# Designing a nanobody against phage tail assembly chaperone G

A phenylalanine near the end of a helix presents its ring to the binder at this site on phage tail assembly chaperone G from Macrococcus. The sequence used may be just one domain of the protein. All structures and binding effects here come from computation, with nothing measured.

Target sequence: MRKINLITDLEKGTKKEFTSSFTKGSLAMRALKIGKAFEDMPEGVTPDIELIDELADVVAESYNGQFTKEEMLDGIDAPELFEILMEQLQSIFAKKEVSDTTKDFLDKKNK

Starting nanobody: QVQLQESGGGLVQPGGSLRLSCAASGTSDSRFYMGWYRQAPGKERELVASIFGRYLIEYAESVEGRFTISRDNVKNTLYLQMNSLKPEDTAMYYCRDEIADSWGQGTQVTVSS

Structure prediction before any mutation:
Amino acid sequence: MRKINLITDLEKGTKKEFTSSFTKGSLAMRALKIGKAFEDMPEGVTPDIELIDELADVVAESYNGQFTKEEMLDGIDAPELFEILMEQLQSIFAKKEVSDTTKDFLDKKNK
Amino acid sequence: QVQLQESGGGLVQPGGSLRLSCAASGTSDSRFYMGWYRQAPGKERELVASIFGRYLIEYAESVEGRFTISRDNVKNTLYLQMNSLKPEDTAMYYCRDEIADSWGQGTQVTVSS
Repeated sequence: MRKINLITDLEKGTKKEFTSSFTKGSLAMRALKIGKAFEDMPEGVTPDIELIDELADVVAESYNGQFTKEEMLDGIDAPELFEILMEQLQSIFAKKEVSDTTKDFLDKKNK
Repeated sequence: QVQLQESGGGLVQPGGSLRLSCAASGTSDSRFYMGWYRQAPGKERELVASIFGRYLIEYAESVEGRFTISRDNVKNTLYLQMNSLKPEDTAMYYCRDEIADSWGQGTQVTVSS
């Protein structure tokens, strides 16, 4: 289960956790192309703003309309933005974990 | 197809060090996400360390500060430097291409006095 925590009210410091359990294959293919573009960059070169913007698009879309790209970008402190976007990109490639309910069921069956 | 071959395992005393290598061959445009896993007898395979391009490195809590994952893109080789080894580090160690979901055959690490 993929998740992201966004500030939704800066004055109050309110945070919300959003989850995603499904990523379209077409979006995963876009994520692969983005990952390769970052890997192909020379060391020490700052990523192009357009590449970062495309990464933000993919990450926002992977949460299936729960928030807009702008809401996501405004919900992350600027010094943390790139690292959080990269963590989100990485999480698109991660194998899905067995859910806590399914995991509990399997554990009982094996007893 | 990505082909992975681990090496560098062996028998070592507690407190000792080993450096594992994972040589990658074949064609892959997606080797930017790699990991080291280990499996002790009777246990599930667990993540030890992962590296995502040059941006993200993660360690299992039990090895943080003792193990270091690194990568040499020229040699297409992934490394795991293991210091301050403990008996509980005894396991078969595997490298994995996380995108291709490909595994090496493993290299045994045994920590015993």

Numbering runs sequentially along each chain, without an antibody numbering scheme. The phenylalanine is target F93. The site includes its helix, from F82 onward, a second helical stretch from L32 to E39, and adjoining loops.

The starting binder surrounds F93 with F32 and Y33 from CDR1, F52 from CDR2 and I99 from CDR3. Its framework residue R71 forms a salt bridge with target E39. Each candidate mutates the best design so far and is compared with it.

## 1. What does F52Q/R54V do in CDR2?

Predicted affinity decreases sharply, and the candidate cannot be placed reliably on the target. Binder F52 originally rests against target M86, L89, Q90 and F93, while R54 hydrogen-bonds to the M41 backbone and touches E43. Glutamine is a polar substitute for a greasy ring, and valine has neither arginine's reach nor its side-chain donors. Either loss could be responsible.

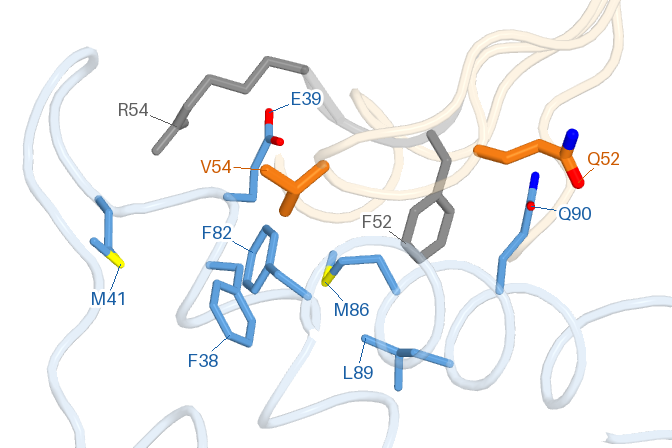
F52Q/R54V overlaid on the earlier pose near target M41, M86, L89 and Q90, with old side chains gray, new ones orange and target residues blue. In every panel, a dashed line is a polar contact in that particular model; some don't hold up in repeat predictions, and the text doesn't count them.

## 2. How does Y55E/D101K fare?

The pair is predicted to be severely damaging, and no dependable pose emerges. Binder Y55, in CDR2, normally lies against target F38, F82 and M86 and hydrogen-bonds to the F38 backbone. D101, in CDR3, touches target K95. Glutamate would bring charge into a hydrophobic patch, and lysine would face another lysine, so both mutations are suspect.

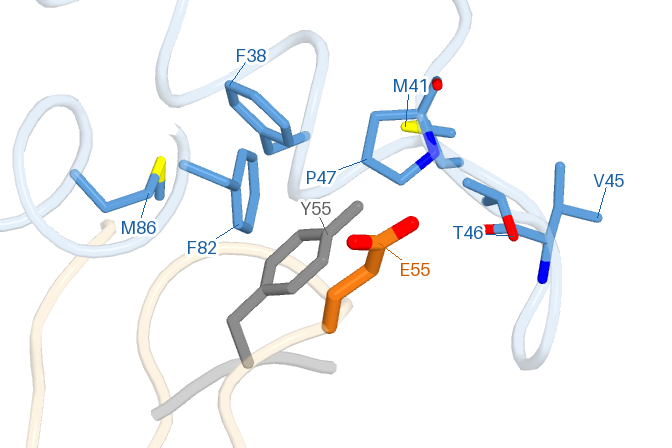
Y55E near target F38, F82 and M86.

## 3. What happens with Y33W in CDR1?

Y33W is predicted to be tolerated, with affinity about unchanged. Tryptophan keeps the contacts with target Q90 and F93 and reaches A94, but gives up tyrosine's hydrogen bond to Q90. Gain and loss may cancel. The starting design stays in place.

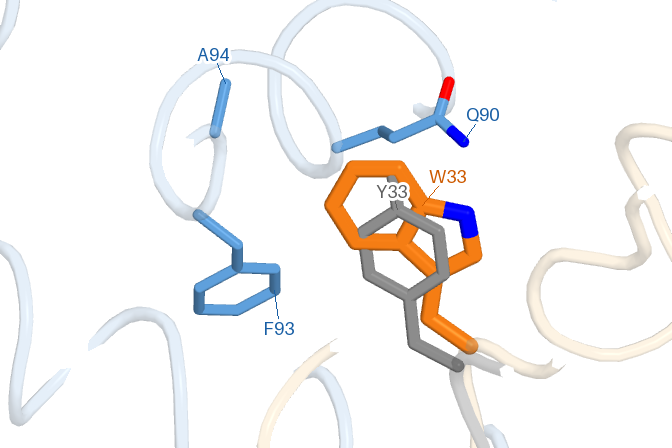
Y33W beside target Q90, F93 and A94.

## 4. What does L56N change in CDR2?

This mutation is expected to hurt badly, leaving the binding position uncertain. Leucine lies across target M86, E87 and Q90. Even glutamate and glutamine offer nonpolar carbon along their side chains, which a short, polar asparagine probably covers poorly.

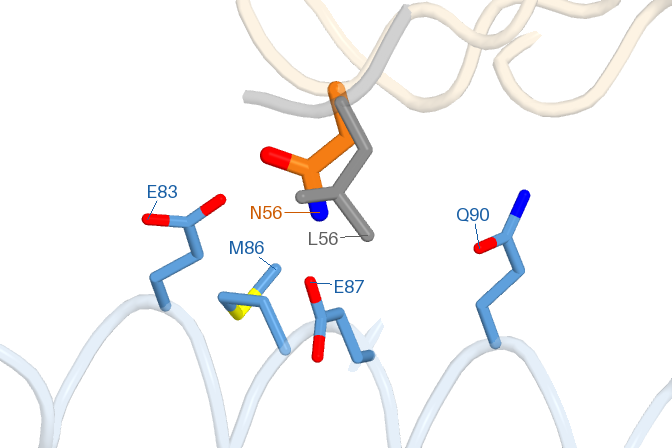
L56N overlaid on the earlier pose near target M86, E87 and Q90.

## 5. How does CDR2 respond to F52Y/G53R?

Predicted affinity decreases steeply, and the model settles on no trustworthy pose. Tyrosine adds a hydroxyl to the ring that sits against target M86, L89, Q90 and F93. Arginine adds a long side chain where glycine only grazes target E39. Crowding is plausible at either position.

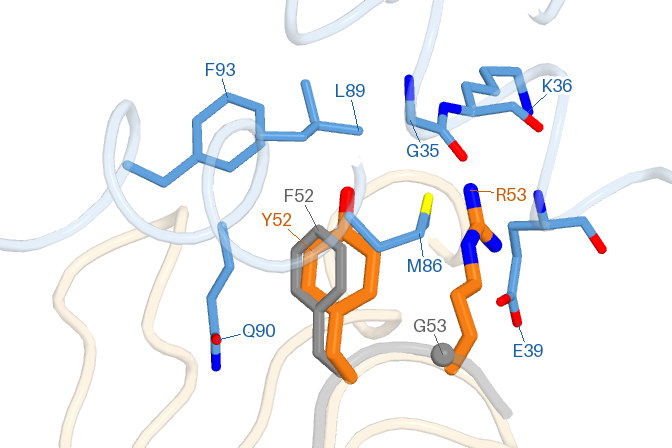
F52Y/G53R overlaid on the earlier pose near target E39, M86, L89 and F93.

## 6. What follows from E58D in CDR2?

Predicted affinity increases, and E58D is carried forward in the best design so far. Glutamate only brushes target Q90, and the shorter aspartate has no lasting contact with the target. The binder's pose shifts, which may matter, but the contacts do not explain the gain.

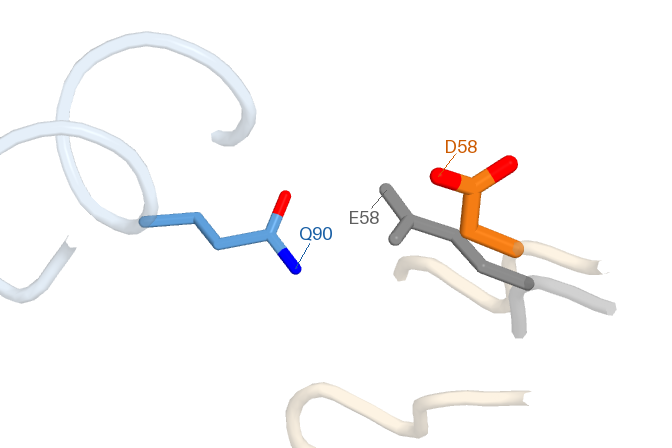
E58D with target Q90.

## 7. What is the effect of R54E?

R54E is predicted to be highly damaging, with no reliable pose. In the shifted complex, binder R54 still hydrogen-bonds to the backbone of target M41. Glutamate cannot donate a side-chain hydrogen bond, and it probably meets repulsion from target E39 and E43.

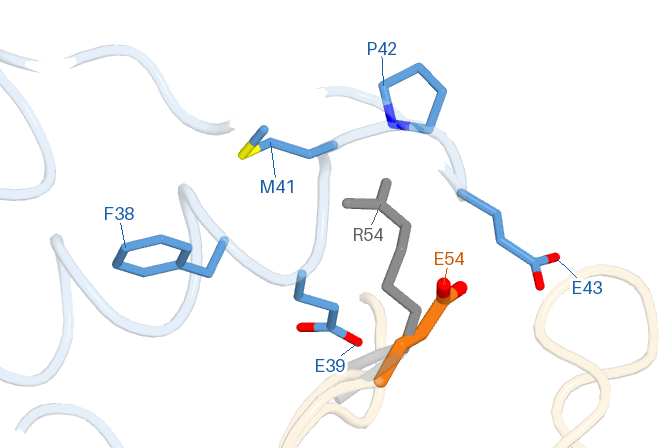
R54E near target E39, M41 and E43.

## 8. How does Y33W/G53A fare across CDR1 and CDR2?

The pair is predicted to be strongly advantageous, and both mutations join E58D in the best design so far. Binder W33 adds target A94 to the existing Q90 and F93 contacts. A53 lightly touches target G35, F38, E39 and M86, whereas glycine only grazed E39.

Elsewhere, binder D29 gains a salt bridge with target K36, R54 gains a backbone hydrogen bond to E39, and Y55 meets M41. Alanine may fill a small gap or steady the loop. Y33W alone was neutral before E58D, but G53A is not tested alone, so the gain belongs to the pair.

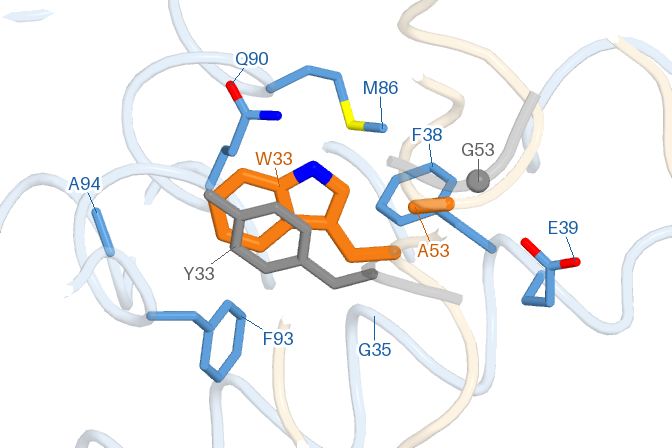
Y33W/G53A among target G35, F38, E39, M86, Q90, F93 and A94.

## 9. What does R31H do in CDR1?

Predicted affinity decreases. Both arginine and histidine make only glancing contact with target E39, although binder R71 stops nestling against that residue. Losing positive charge near an acidic patch could contribute, but the direct contacts explain little.

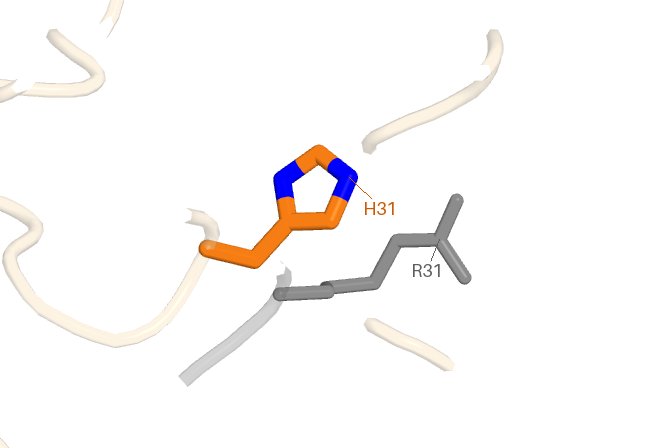
R31H, with no target residue near enough to be drawn.

## 10. What happens with D29E/R54W?

Together these mutations are expected to hurt greatly. In CDR1, the longer glutamate loses the salt bridge with target K36. In CDR2, tryptophan trades arginine's hydrogen bonds with target E39 and M41 for one to the F38 backbone. Binder Y55 leaves target F38 and M41 and picks up E83, while W33 loses A94. The disturbance is broad and cannot be assigned to either mutation.

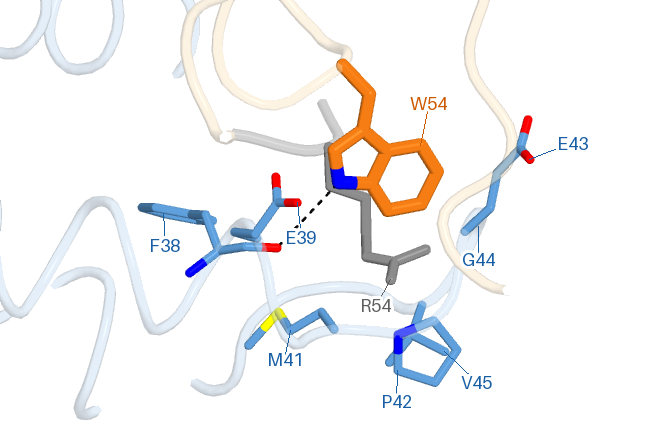
R54W near target F38, E39, M41 and E43.

## 11. How does the interface respond to L56F?

A large decrease in affinity is predicted. Phenylalanine still touches target E87 and Q90 but loses M86. Hydrophobicity alone is apparently insufficient here, and a rigid, flat ring may fit this helix surface less well than leucine.

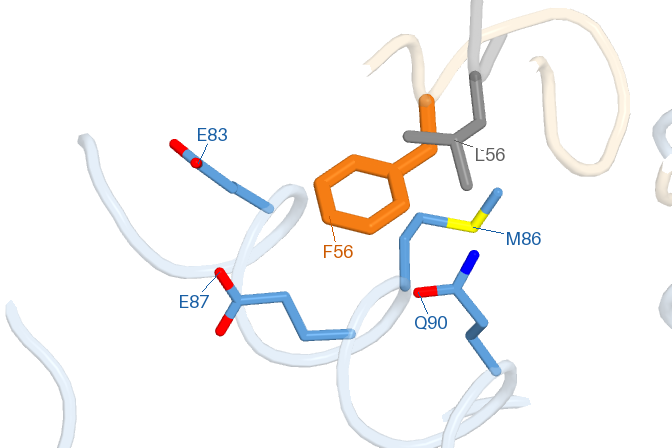
L56F beside target M86, E87 and Q90.

## 12. What is the effect of L56G?

L56G is predicted to be very damaging. Without a side chain, the position no longer holds target M86, E87 or Q90. Binder A53 settles closer to target G35, but the D29 salt bridge with target K36 and R71's close fit against E39 disappear. Leucine may therefore help seat the whole binder.

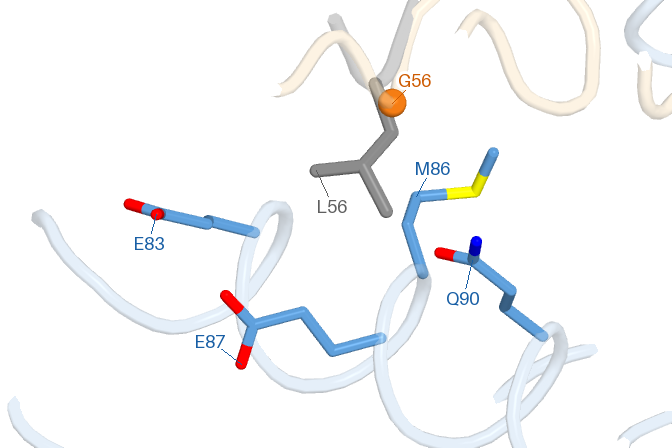
L56G near target M86, E87 and Q90.

## 13. What does F32L/L56M change?

The combination is expected to hurt. Binder F32 spans target L32, G35, K36, E39 and F93, whereas leucine keeps only G35 and F93. Methionine at 56 retains target M86 and E87 but misses Q90, and binder Y55 loses M41. Both replacements remain hydrophobic yet cover less of the target, and either could account for the decrease.

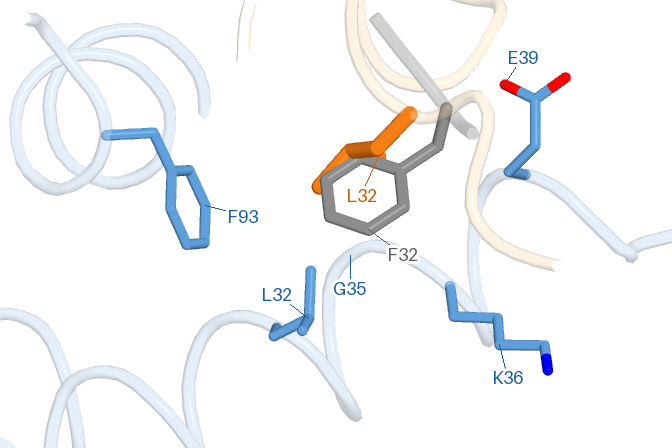
F32L near target L32, G35, K36, E39 and F93.

## 14. How does F52Y fare on its own?

Predicted affinity decreases drastically, and no convincing pose is found. The only addition is a hydroxyl on the ring that contacts target M86, L89, Q90 and F93. This largely nonpolar pocket probably lacks room or a hydrogen-bond partner for it. F52Y could thus suffice to explain candidate 5, leaving G53R unresolved.

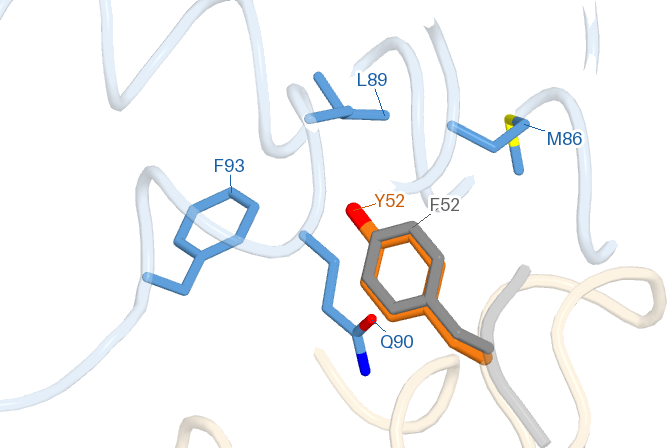
F52Y beside target M86, L89, Q90 and F93.

## 15. What happens with Y55F?

Y55F is predicted to be tolerated, with no clear change in affinity, and tyrosine is retained. Phenylalanine keeps target F38, M41, P47 and F82, while losing M86 and tyrosine's current hydrogen bond to the V45 backbone. The ring seems to matter more than the hydroxyl.

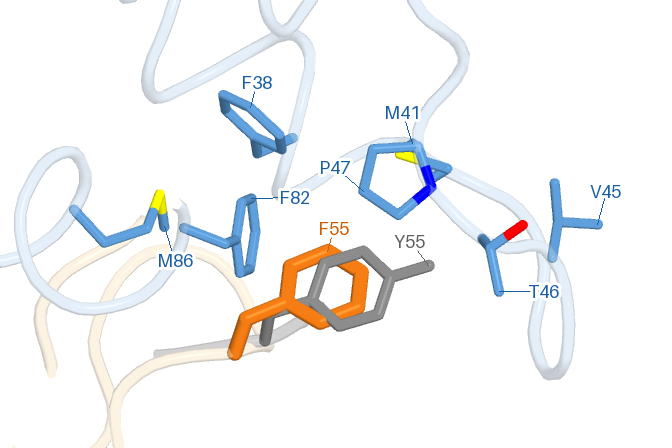
Y55F among target F38, M41, V45, P47, F82 and M86.

## 16. How does CDR2 respond to R54H/L56N?

This pair is expected to hurt severely. Histidine only skims target F38, E39, M41 and E43, without arginine's hydrogen bonds. Asparagine keeps target M86 and hydrogen-bonds to Q90, but loses E87. Binder D29 also loses its salt bridge, and Y55 its links to target M41 and V45. L56N was already predicted to be damaging alone, so histidine's share is unclear.

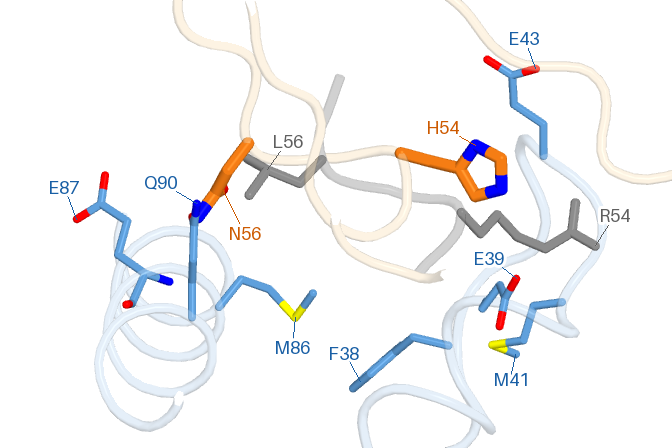
R54H/L56N near target E39, M41, M86, E87 and Q90.

## 17. What follows from S30A/Y55R?

Predicted affinity decreases. In CDR1, serine and alanine alike just brush target L32. Arginine at 55 keeps target F82 and M86 but loses F38, M41, P47 and the V45 hydrogen bond. Binder R54 draws closer to target E39, while R71 loosens there and D29 loses its salt bridge. The missing ring is the likelier cause, though it is not isolated.

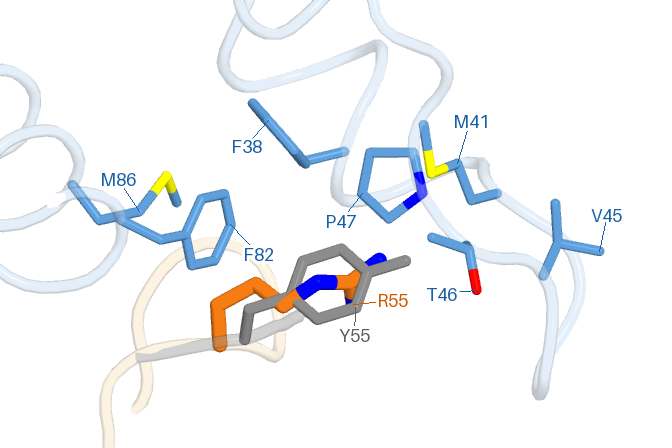
Y55R near target F38, M41, P47, F82 and M86.

## 18. What does L56K do?

Lysine is predicted to be tolerated, leaving affinity about level and the best design so far unchanged. It keeps target M86, E87 and Q90 and adds a hydrogen bond to Q90. Binder D29 loses target K36, and R71 fits less closely against E39. Lysine's carbon chain plausibly stands in for leucine, since the other replacements tried fail to preserve that full footprint.

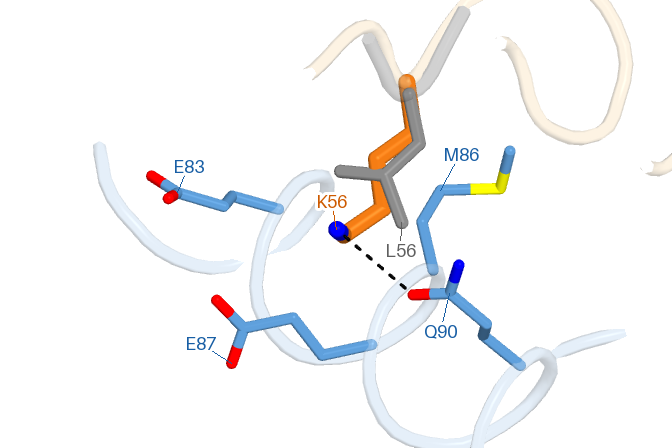
L56K beside target M86, E87 and Q90.

## 19. What is the effect of R54Y?

R54Y is predicted to be heavily damaging. Tyrosine leans on target E43 but loses the hydrogen bonds with E39 and M41. Binder D29 parts from target K36, and Y55 from M41. Arginine's flexible reach and positively charged donors appear to suit the exposed backbone oxygens at this acidic helix end.

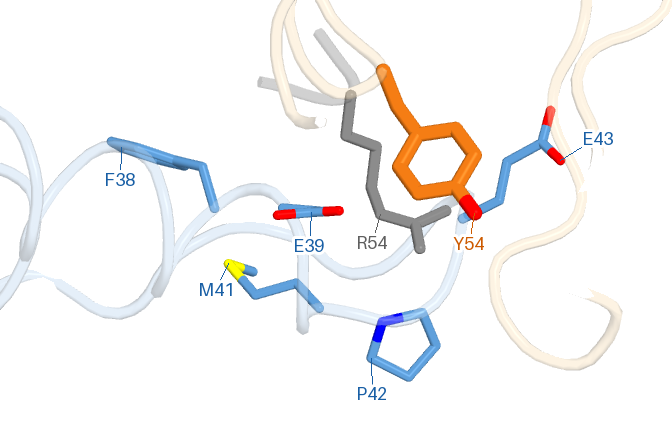
R54Y near target E39, M41 and E43.

## The resulting design

The best design overall is candidate 8, which carries Y33W/G53A/E58D. Its predicted affinity is far higher than the start's, and its interface is modelled with confidence.

Final sequence: QVQLQESGGGLVQPGGSLRLSCAASGTSDSRFWMGWYRQAPGKERELVASIFARYLIDYAESVEGRFTISRDNVKNTLYLQMNSLKPEDTAMYYCRDEIADSWGQGTQVTVSS

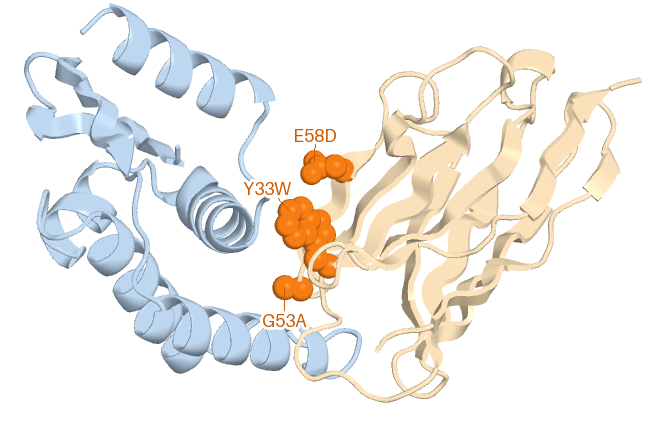
The final complex, with the target pale blue, the binder pale orange and side chains that differ from the start as orange spheres.

## What this target wants from a binder

The predictions favor aromatic rings around target F93, with phenylalanine at binder positions 52 and 32, although the evidence at 32 comes from a paired mutation. They also favor tryptophan at 33 together with alanine at 53. Binder position 55 suits tyrosine or phenylalanine against target F38, M41, P47 and F82. Position 56 suits leucine or lysine, lying along target M86, E87 and Q90.

On the polar side, the predictions favor binder R54 at the backbone of target E39 and M41. Binder R31 and D58 are also preferred, for less clear reasons. In the final model, framework R71 and N73 hold target E39, while CDR3 contributes I99 against F93 and D101 against K95. The salt bridge from binder D29 to target K36 may help, but a candidate without it fares about as well.

The predictions argue against a hydroxyl on the ring at 52, glutamate or tyrosine at 54, histidine at 31, and glycine, asparagine or phenylalanine at 56. Charged residues at 55 also look unfavorable, though they appear only in paired mutations.